# Editing a minibinder against a Streptomycetaceae flavoprotein

The target is a flavoprotein domain-containing protein from Streptomycetaceae.

Target sequence, possibly a single domain: MSERPVVHLVGCGSRPTGDLPAFAAELRDAGWVPYVVPTPVGGLFLDVGRAEAASGQGVHGAFDPDDPVGLPQADAVVVAPATYNTVVKLAAGIADTLALSVTADAIGGGAPVVVVPWTNSRLAGHPVFAPAVETLRAWGVRVVAADQAGPFPWAAVREALEEARGALVSGSPRP

Starting minibinder: GEEEEREFSLRFLRNALEVLKSGKGFLEFVEGIENDVLEDIFDDPEAVEAVEALRANLDDAEAKARLRAAMEAKYEKLQQ

Computed backbone of the complex, before any changes:
Amino acid sequence: MSERPVVHLVGCGSRPTGDLPAFAAELRDAGWVPYVVPTPVGGLFLDVGRAEAASGQGVHGAFDPDDPVGLPQADAVVVAPATYNTVVKLAAGIADTLALSVTADAIGGGAPVVVVPWTNSRLAGHPVFAPAVETLRAWGVRVVAADQAGPFPWAAVREALEEARGALVSGSPRP
Amino acid sequence: GEEEEREFSLRFLRNALEVLKSGKGFLEFVEGIENDVLEDIFDDPEAVEAVEALRANLDDAEAKARLRAAMEAKYEKLQQ
């Protein structure tokens, strides 16, 4: 393995997205090539300048037919935080934003995907939510449990990515 | 800390006001923003009520004006 693995860091429309610049810096120091890819609402929470400085890459949040997305193929995708809307849309196969599209592409291509659902207890209690989470798990997505009353589980996300990196280095068998 | 919270709110409000001015991403904002986020940022329920009205009718100019006014008022307050 001579190339550094690419990770897409999808930040959705809740406060922990504001931590993505620091997380990207940590992953970059750990040998990843991070790209921050906010959802449209996630972008409201993001300090774009800090994210660009920390990741070393431009922040990509939208499709632009006049300037096609220059994102390299992800070796892993993190969706952290994932709002109720993001979890449900992803489980329904909706890919109508860049953030959802890169995540759906990674799932379909068998790349490691880590999702941290981060929503209030009322939305988490909606009848469609638990089945949506189970659908993601059935597709092989690593769903990291989190409680909004506690700290956001960045350490668990980093651990999940390091496990995924170990699998990439070992060259997991393919047909 | 309190200064980090203030800087977060100012950044959010600046970005959200640009959405209202340009219209770019307006639907995504109205449909996607969680009420808890609005409740954390604003001192009273005006912004939440305006967003709920916009969810019912995206073309509600009065609700959009109320939302913009709430954002501008909070932005000005935080800069003092």

All structures and binding outcomes here are computed predictions, and none has been tested by experiment.

## Step 1: Glu34 to Thr

The starting design is the first template, meaning the best design so far. Its loop residue Glu34, which hydrogen-bonds to target Thr119 and rests against Leu123, becomes Thr. Predicted binding is weaker, so the edit is dropped. Thr34 makes no lasting contact, probably because it is too short to reach the target.

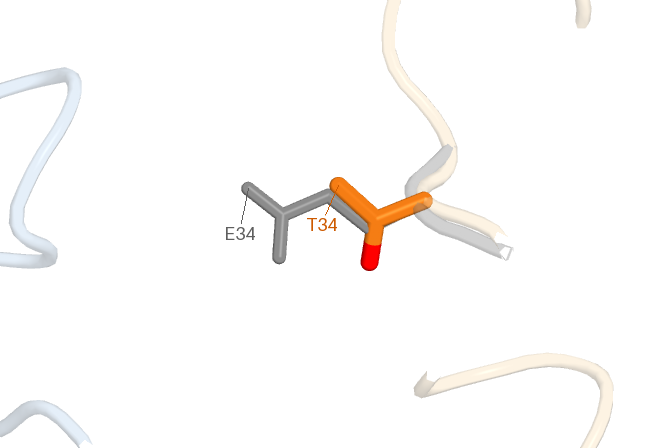
Binder Glu34 to Thr, with the old binder laid onto the new pose, the old side chain gray and the new one orange; target residues, blue in close-ups, are too distant to appear here. Only one of the repeated predictions is pictured each time, with dashes for its possible hydrogen bonds; the discussion ignores those that don't recur across predictions.

## Step 2: Asn15 to Phe

In binder helix 1, Asn15 touches target Leu44 and hydrogen-bonds to its backbone. With Phe in its place, predicted binding is much weaker, and no reliable bound arrangement emerges. Phe cannot make that side-chain hydrogen bond, and its ring may also crowd the site.

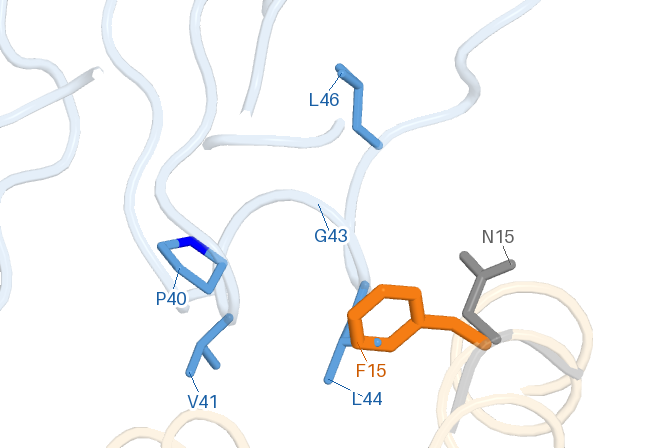
Binder Asn15 to Phe, overlaid on the earlier pose, with target Pro40, Val41, Gly43, Leu44 and Leu46.

## Step 3: Arg11 to Tyr

Binder Arg11, on helix 1, lies against target Leu46 and Asp47. Changing it to Tyr weakens predicted binding. Tyr11 keeps both neighbors and hydrogen-bonds to the Leu46 backbone, while binder Glu5 trades its salt bridge to target Arg15 for a backbone hydrogen bond. That trade, or removing a positive charge beside Asp47, may be the cost.

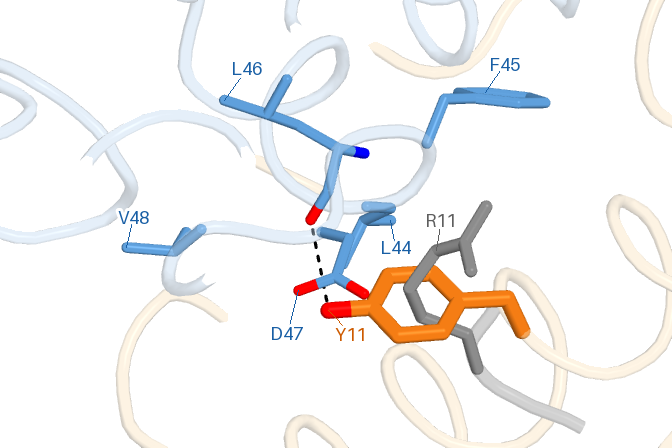
Binder Arg11 to Tyr, beside target Leu44 through Val48.

## Step 4: Phe8 to Glu and Phe12 to Arg

Two rings on binder helix 1 become charged: Phe8, against target Arg15 and Phe45, turns into Glu, and Phe12, against target Leu44 and Phe45, into Arg. Predicted binding is far weaker, and the binder's placement becomes uncertain. Charges probably suit this hydrophobic patch poorly, though the step cannot separate the edits.

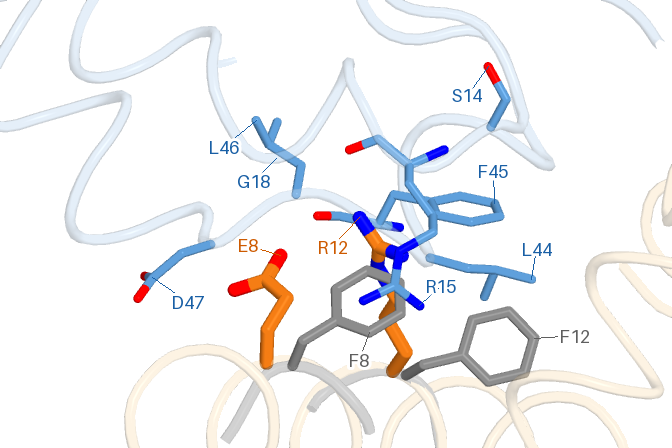
Binder Phe8 to Glu and Phe12 to Arg, overlaid on the earlier pose, near target Arg15, Leu44 and Phe45.

## Step 5: Arg11 to Lys and Glu34 to Leu

Binder Arg11, next to target Leu46 and Asp47, becomes Lys, while binder Glu34, next to target Thr119 and Leu123, becomes Leu. The pair gives much weaker predicted binding, with no dependable model of the complex. Lys keeps the charge but has fewer hydrogen-bonding options, and the Leu side chain has none. Either loss could matter.

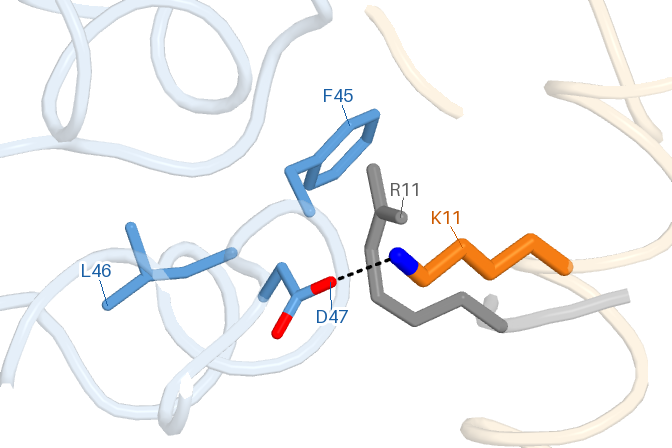
Binder Arg11 to Lys, with target Phe45, Leu46 and Asp47.

## Step 6: Asp40 to Glu and Ala73 to Lys

Asp40, in binder helix 3, only grazes target Arg15 and becomes Glu. Ala73, in helix 5, has no consistent target contact and becomes Lys. Predicted binding is stronger, and both edits enter the template.

Glu40 forms a salt bridge with target Arg15, while Lys73 still finds no partner on the target. The extra methylene of Glu plausibly brings the charge within reach, but neither edit is tested alone, so the gain belongs to the pair.

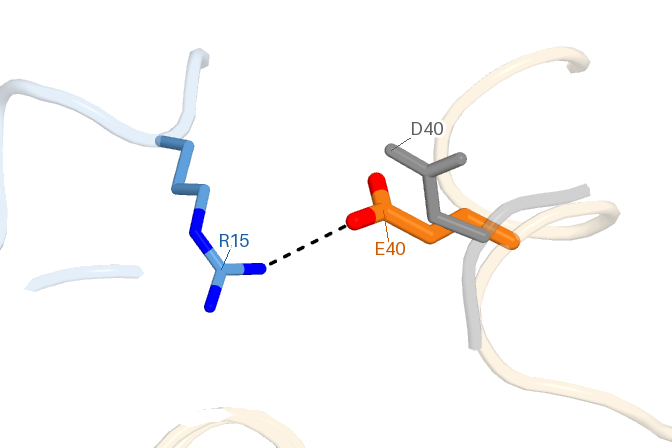
Binder Asp40 to Glu, with target Arg15.

## Step 7: Ile33 to Phe

The binder's loop residue Ile33 leans on target Phe45. Replacing it with Phe makes predicted binding far weaker. The new ring meets target Val41 and Leu44 instead of Phe45. Both side chains are hydrophobic, so size and shape are the likely problem.

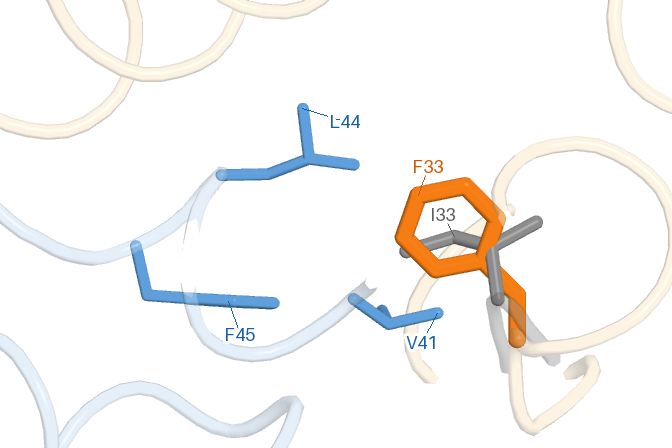
Binder Ile33 to Phe, among target Val41, Leu44 and Phe45.

## Step 8: Arg11 to Glu

In this template, binder Arg11 hydrogen-bonds to the backbone of target Phe45, touches Leu46 and Asp47, and sits near the target's positive Arg50. Reversing its charge with Glu leaves predicted binding weaker. Glu11 touches only Asp47, putting two negative charges together. That repulsion and the lost contacts probably outweigh any relief near Arg50.

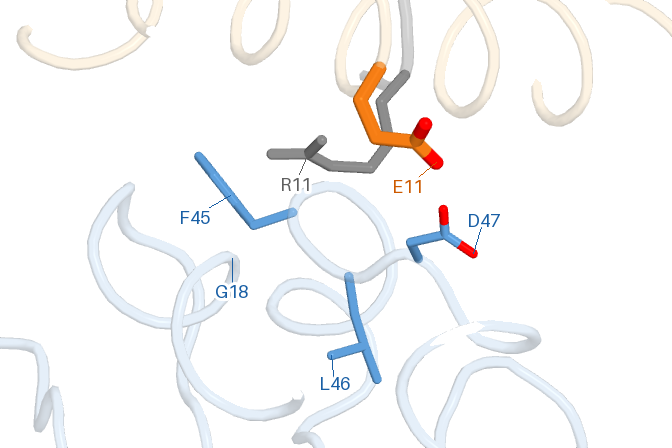
Binder Arg11 to Glu, with target Gly18, Phe45, Leu46 and Asp47.

## Step 9: Phe12 to Gln

Binder Phe12, which covers target Leu44 and Phe45 from helix 1, becomes Gln. Predicted binding weakens sharply. Gln12 hardly reaches either residue, and binder Asn15 loses its hydrogen bond to the Leu44 backbone. The ring seems both to bury hydrophobic surface and to hold its neighbors in position.

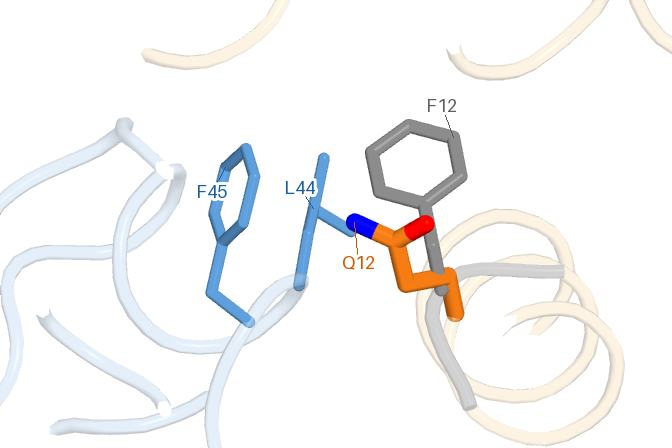
Binder Phe12 to Gln, facing target Leu44 and Phe45.

## Step 10: Gly32 to Thr

Gly32, in binder helix 2, skims target Val41 and Asn85. With Thr here, predicted binding is much weaker. Thr32 merely brushes Val41, and binder Asn15 loses a hydrogen bond to the backbone of target Leu46, although binder Arg11 gains a salt bridge to target Asp47. These contacts do not readily explain so large a drop; perhaps the side chain nudges the helices out of place.

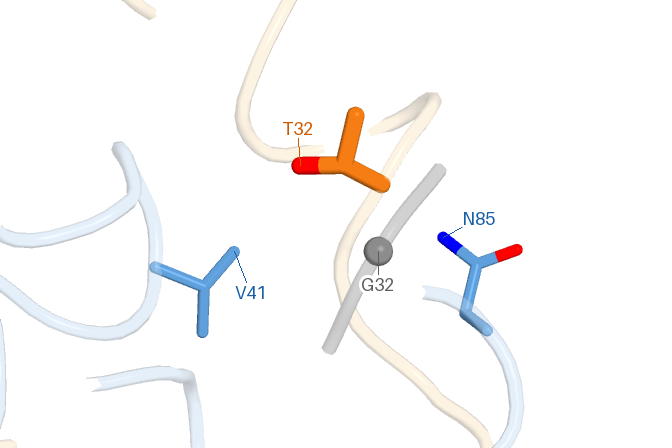
Binder Gly32 to Thr, with target Val41 and Asn85.

## Step 11: Glu5 to Asp

Early in binder helix 1, Glu5 forms a salt bridge with target Arg15. Shortening it to Asp makes predicted binding stronger, and this design becomes the template. Asp5 forms the same salt bridge, so the contacts leave the gain unexplained.

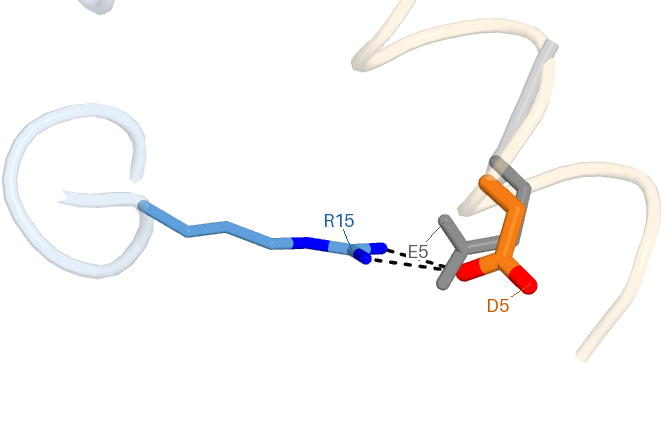
Binder Glu5 to Asp, with target Arg15.

## Step 12: Lys24 to Arg and Phe29 to Tyr

Binder loop residue Lys24, which forms a salt bridge with target Asp64 and hydrogen-bonds to the Phe63 backbone, becomes Arg. Binder Phe29, resting on target Leu44 from helix 2, becomes Tyr. Together they make predicted binding far weaker.

Arg24 lies against Phe63 without either polar interaction, and Tyr29 shifts from Leu44 to target Pro40 and Val41. Either change could contribute.

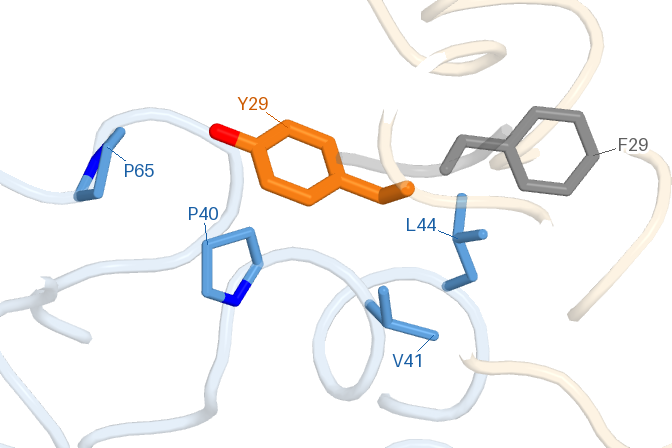
Binder Phe29 to Tyr, with target Pro40, Val41, Leu44 and Pro65.

## Step 13: Phe29 to Tyr

Now the only edit is Phe29 to Tyr, at the binder ring that touches target Leu44. Predicted binding is again far weaker, so this edit is enough to cause a large loss. The ring again moves to target Pro40 and Val41, and binder Glu28 loses contact with Pro40. The added hydroxyl may be hard to accommodate beside nonpolar Leu44.

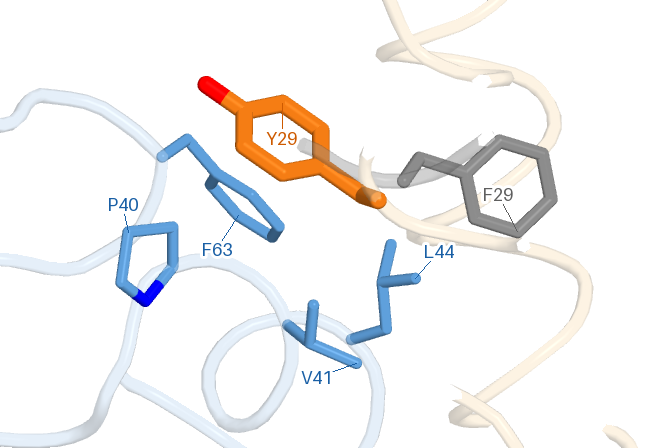
Binder Phe29 to Tyr, with target Pro40, Val41, Leu44 and Phe63.

## Step 14: Phe8 to His

Phe8, on binder helix 1 against target Arg15 and Phe45, becomes His. The result is stronger predicted binding, and His8 joins the template.

His8 keeps Arg15, exchanges Phe45 for target Gly18 and hydrogen-bonds to target Asp19. Nearby, binder Ser9 gains a hydrogen bond to Arg15 and binder Arg11 settles against Phae45, although binder Asp5 loses its salt bridge and Asn15 some of its bonds to the target backbone. The position appears to lie on the polar rim of the hydrophobic patch, where a ring that can hydrogen-bond is useful.

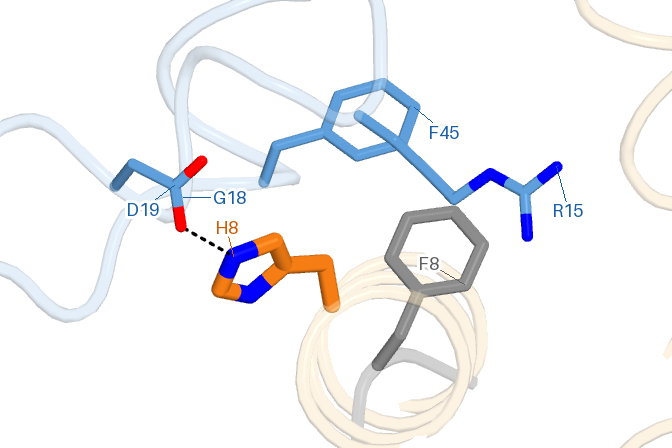
Binder Phe8 to His, with target Arg15, Gly18, Asp19 and Phe45.

## Step 15: His8 to Glu

Binder His8, touching target Arg15 and Gly18 and bonded to Asp19, becomes Glu. Predicted binding comes out weaker. Glu8 still touches Arg15 but loses the hydrogen bond, and its negative charge now sits close to Asp19, which likely repels it.

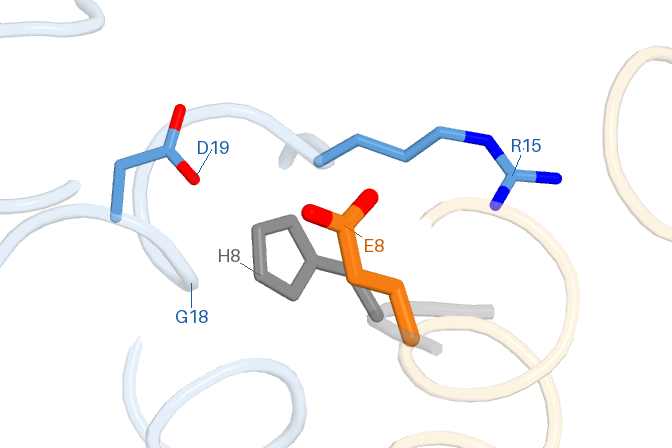
Binder His8 to Glu, with target Arg15, Gly18 and Asp19.

## Step 16: Glu28 to Ile

Glu28, in binder helix 2, lies against target Phe63. Swapping it for Ile gives much weaker predicted binding. Ile28 keeps Phe63 and adds target Pro40, but over on helix 1, binder His8 loses target Gly18 and Asp19, and binder Arg11 no longer rests on target Phe45. The branched side chain may shift the whole binder, gaining a local contact at the expense of distant ones.

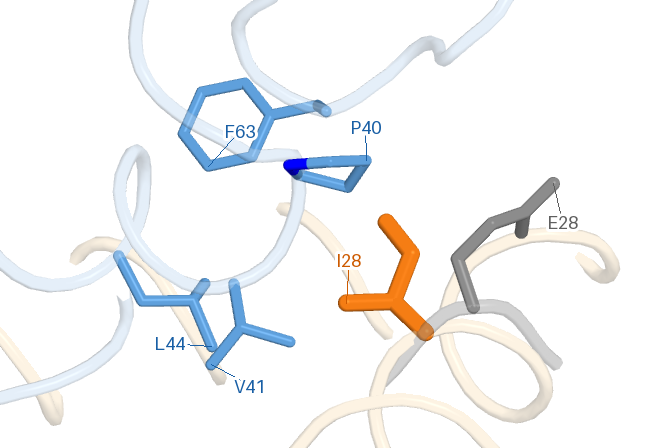
Binder Glu28 to Ile, with target Pro40, Val41, Leu44 and Phe63.

## Step 17: His8 to Glu and Asp36 to Met

Binder His8, beside target Arg15, Gly18 and Asp19, becomes Glu. Asp36 in binder helix 3, which hydrogen-bonds to target Thr119 and touches Leu123, becomes Met. Predicted binding is weaker than the template's.

Glu8 forms a salt bridge with Arg15 this time but remains close to Asp19. Met36 spreads over target Thr119, Asn120 and Leu123 without the hydrogen bond. Glu8 alone already costs predicted binding, so Met36 evidently fails to rescue it, but its own effect is unclear.

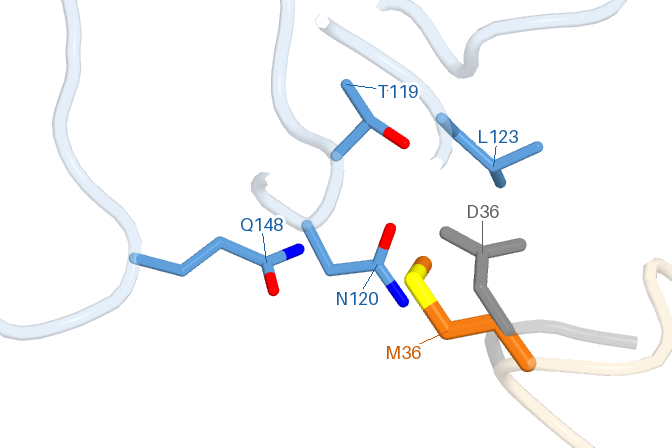
Binder Asp36 to Met, with target Thr119, Asn120, Leu123 and Gln148.

## Step 18: Val19 to Asn and Val37 to Met

Val19, in binder helix 1, lightly touches target Leu44 and becomes Asn. Val37, in helix 3 against target Ser14 and Phe45, becomes Met. Predicted binding is far weaker. Both new residues keep the same partners, and binder Glu28 loses target Phe63, which hardly explains the size of the drop. Polarity near Leu44 or extra bulk near Phe45 could be responsible.

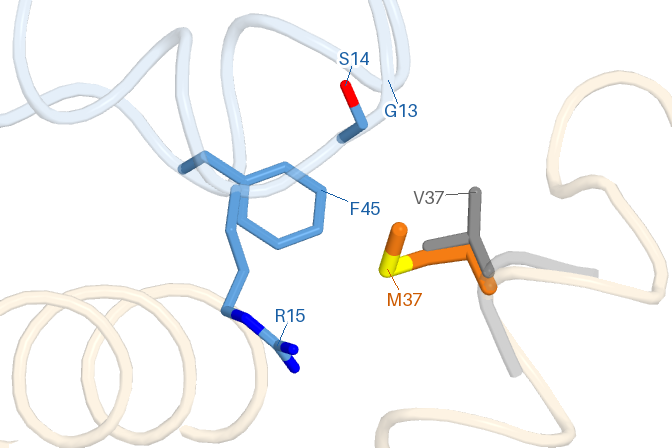
Binder Val37 to Met, with target Gly13, Ser14, Arg15 and Phe45.

## The final design

The best design is the template from step 14, carrying Glu5 to Asp, Phe8 to His, Asp40 to Glu and Ala73 to Lys. Its predicted binding is much stronger than the starting design's, and its interface is modeled with confidence.

Final sequence: GEEEDREHSLRFLRNALEVLKSGKGFLEFVEGIENDVLEEIFDDPEAVEAVEALRANLDDAEAKARLRAAMEKKYEKLQQ

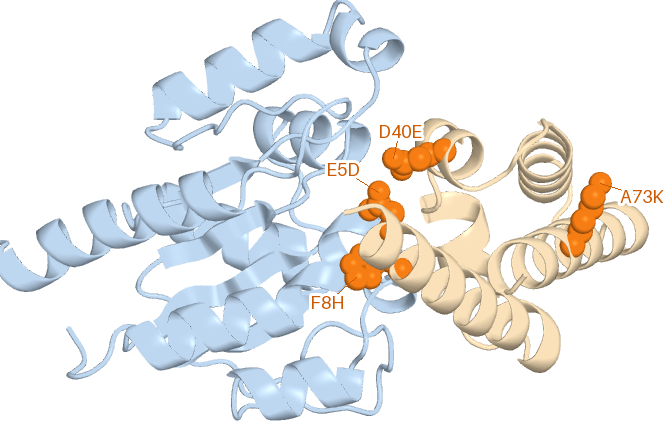
The final complex, with the target pale blue, the binder pale orange and the side chains that differ from the start as orange spheres.

## What this target wants from a binder

The predictions favor a closely fitted hydrophobic center over target Leu44 and Phe45, supplied by binder Phe12, Phe29, Val37 and Ile41. Phe is preferred to Gln at position 12 and even to Tyr at 29. Alongside them, the binder benefits from a compact amide at 15 to bond with the target backbone, and from Arg at 11 to reach target Phe45 and Asp47.

Around that center, the models favor complementary polar groups. Binder Asp5 and Glu40 place acids near target Arg15, while binder His8 offers a ring that hydrogen-bonds to target Asp19. In the final model, binder Lys24 and Glu39 form salt bridges with target Asp64 and Arg122, and binder Glu34 and Asp36 hydrogen-bond to target Thr83 and Thr119, respectively.

The predictions argue against acids at binder positions 8 and 11, which face target aspartates, and against shortening Glu34 to Thr. They also disfavor added bulk at binder positions 15, 32 and 33, and Ile at 28. An extra local contact counts for little in these models if the rest of the interface loosens to make room for it.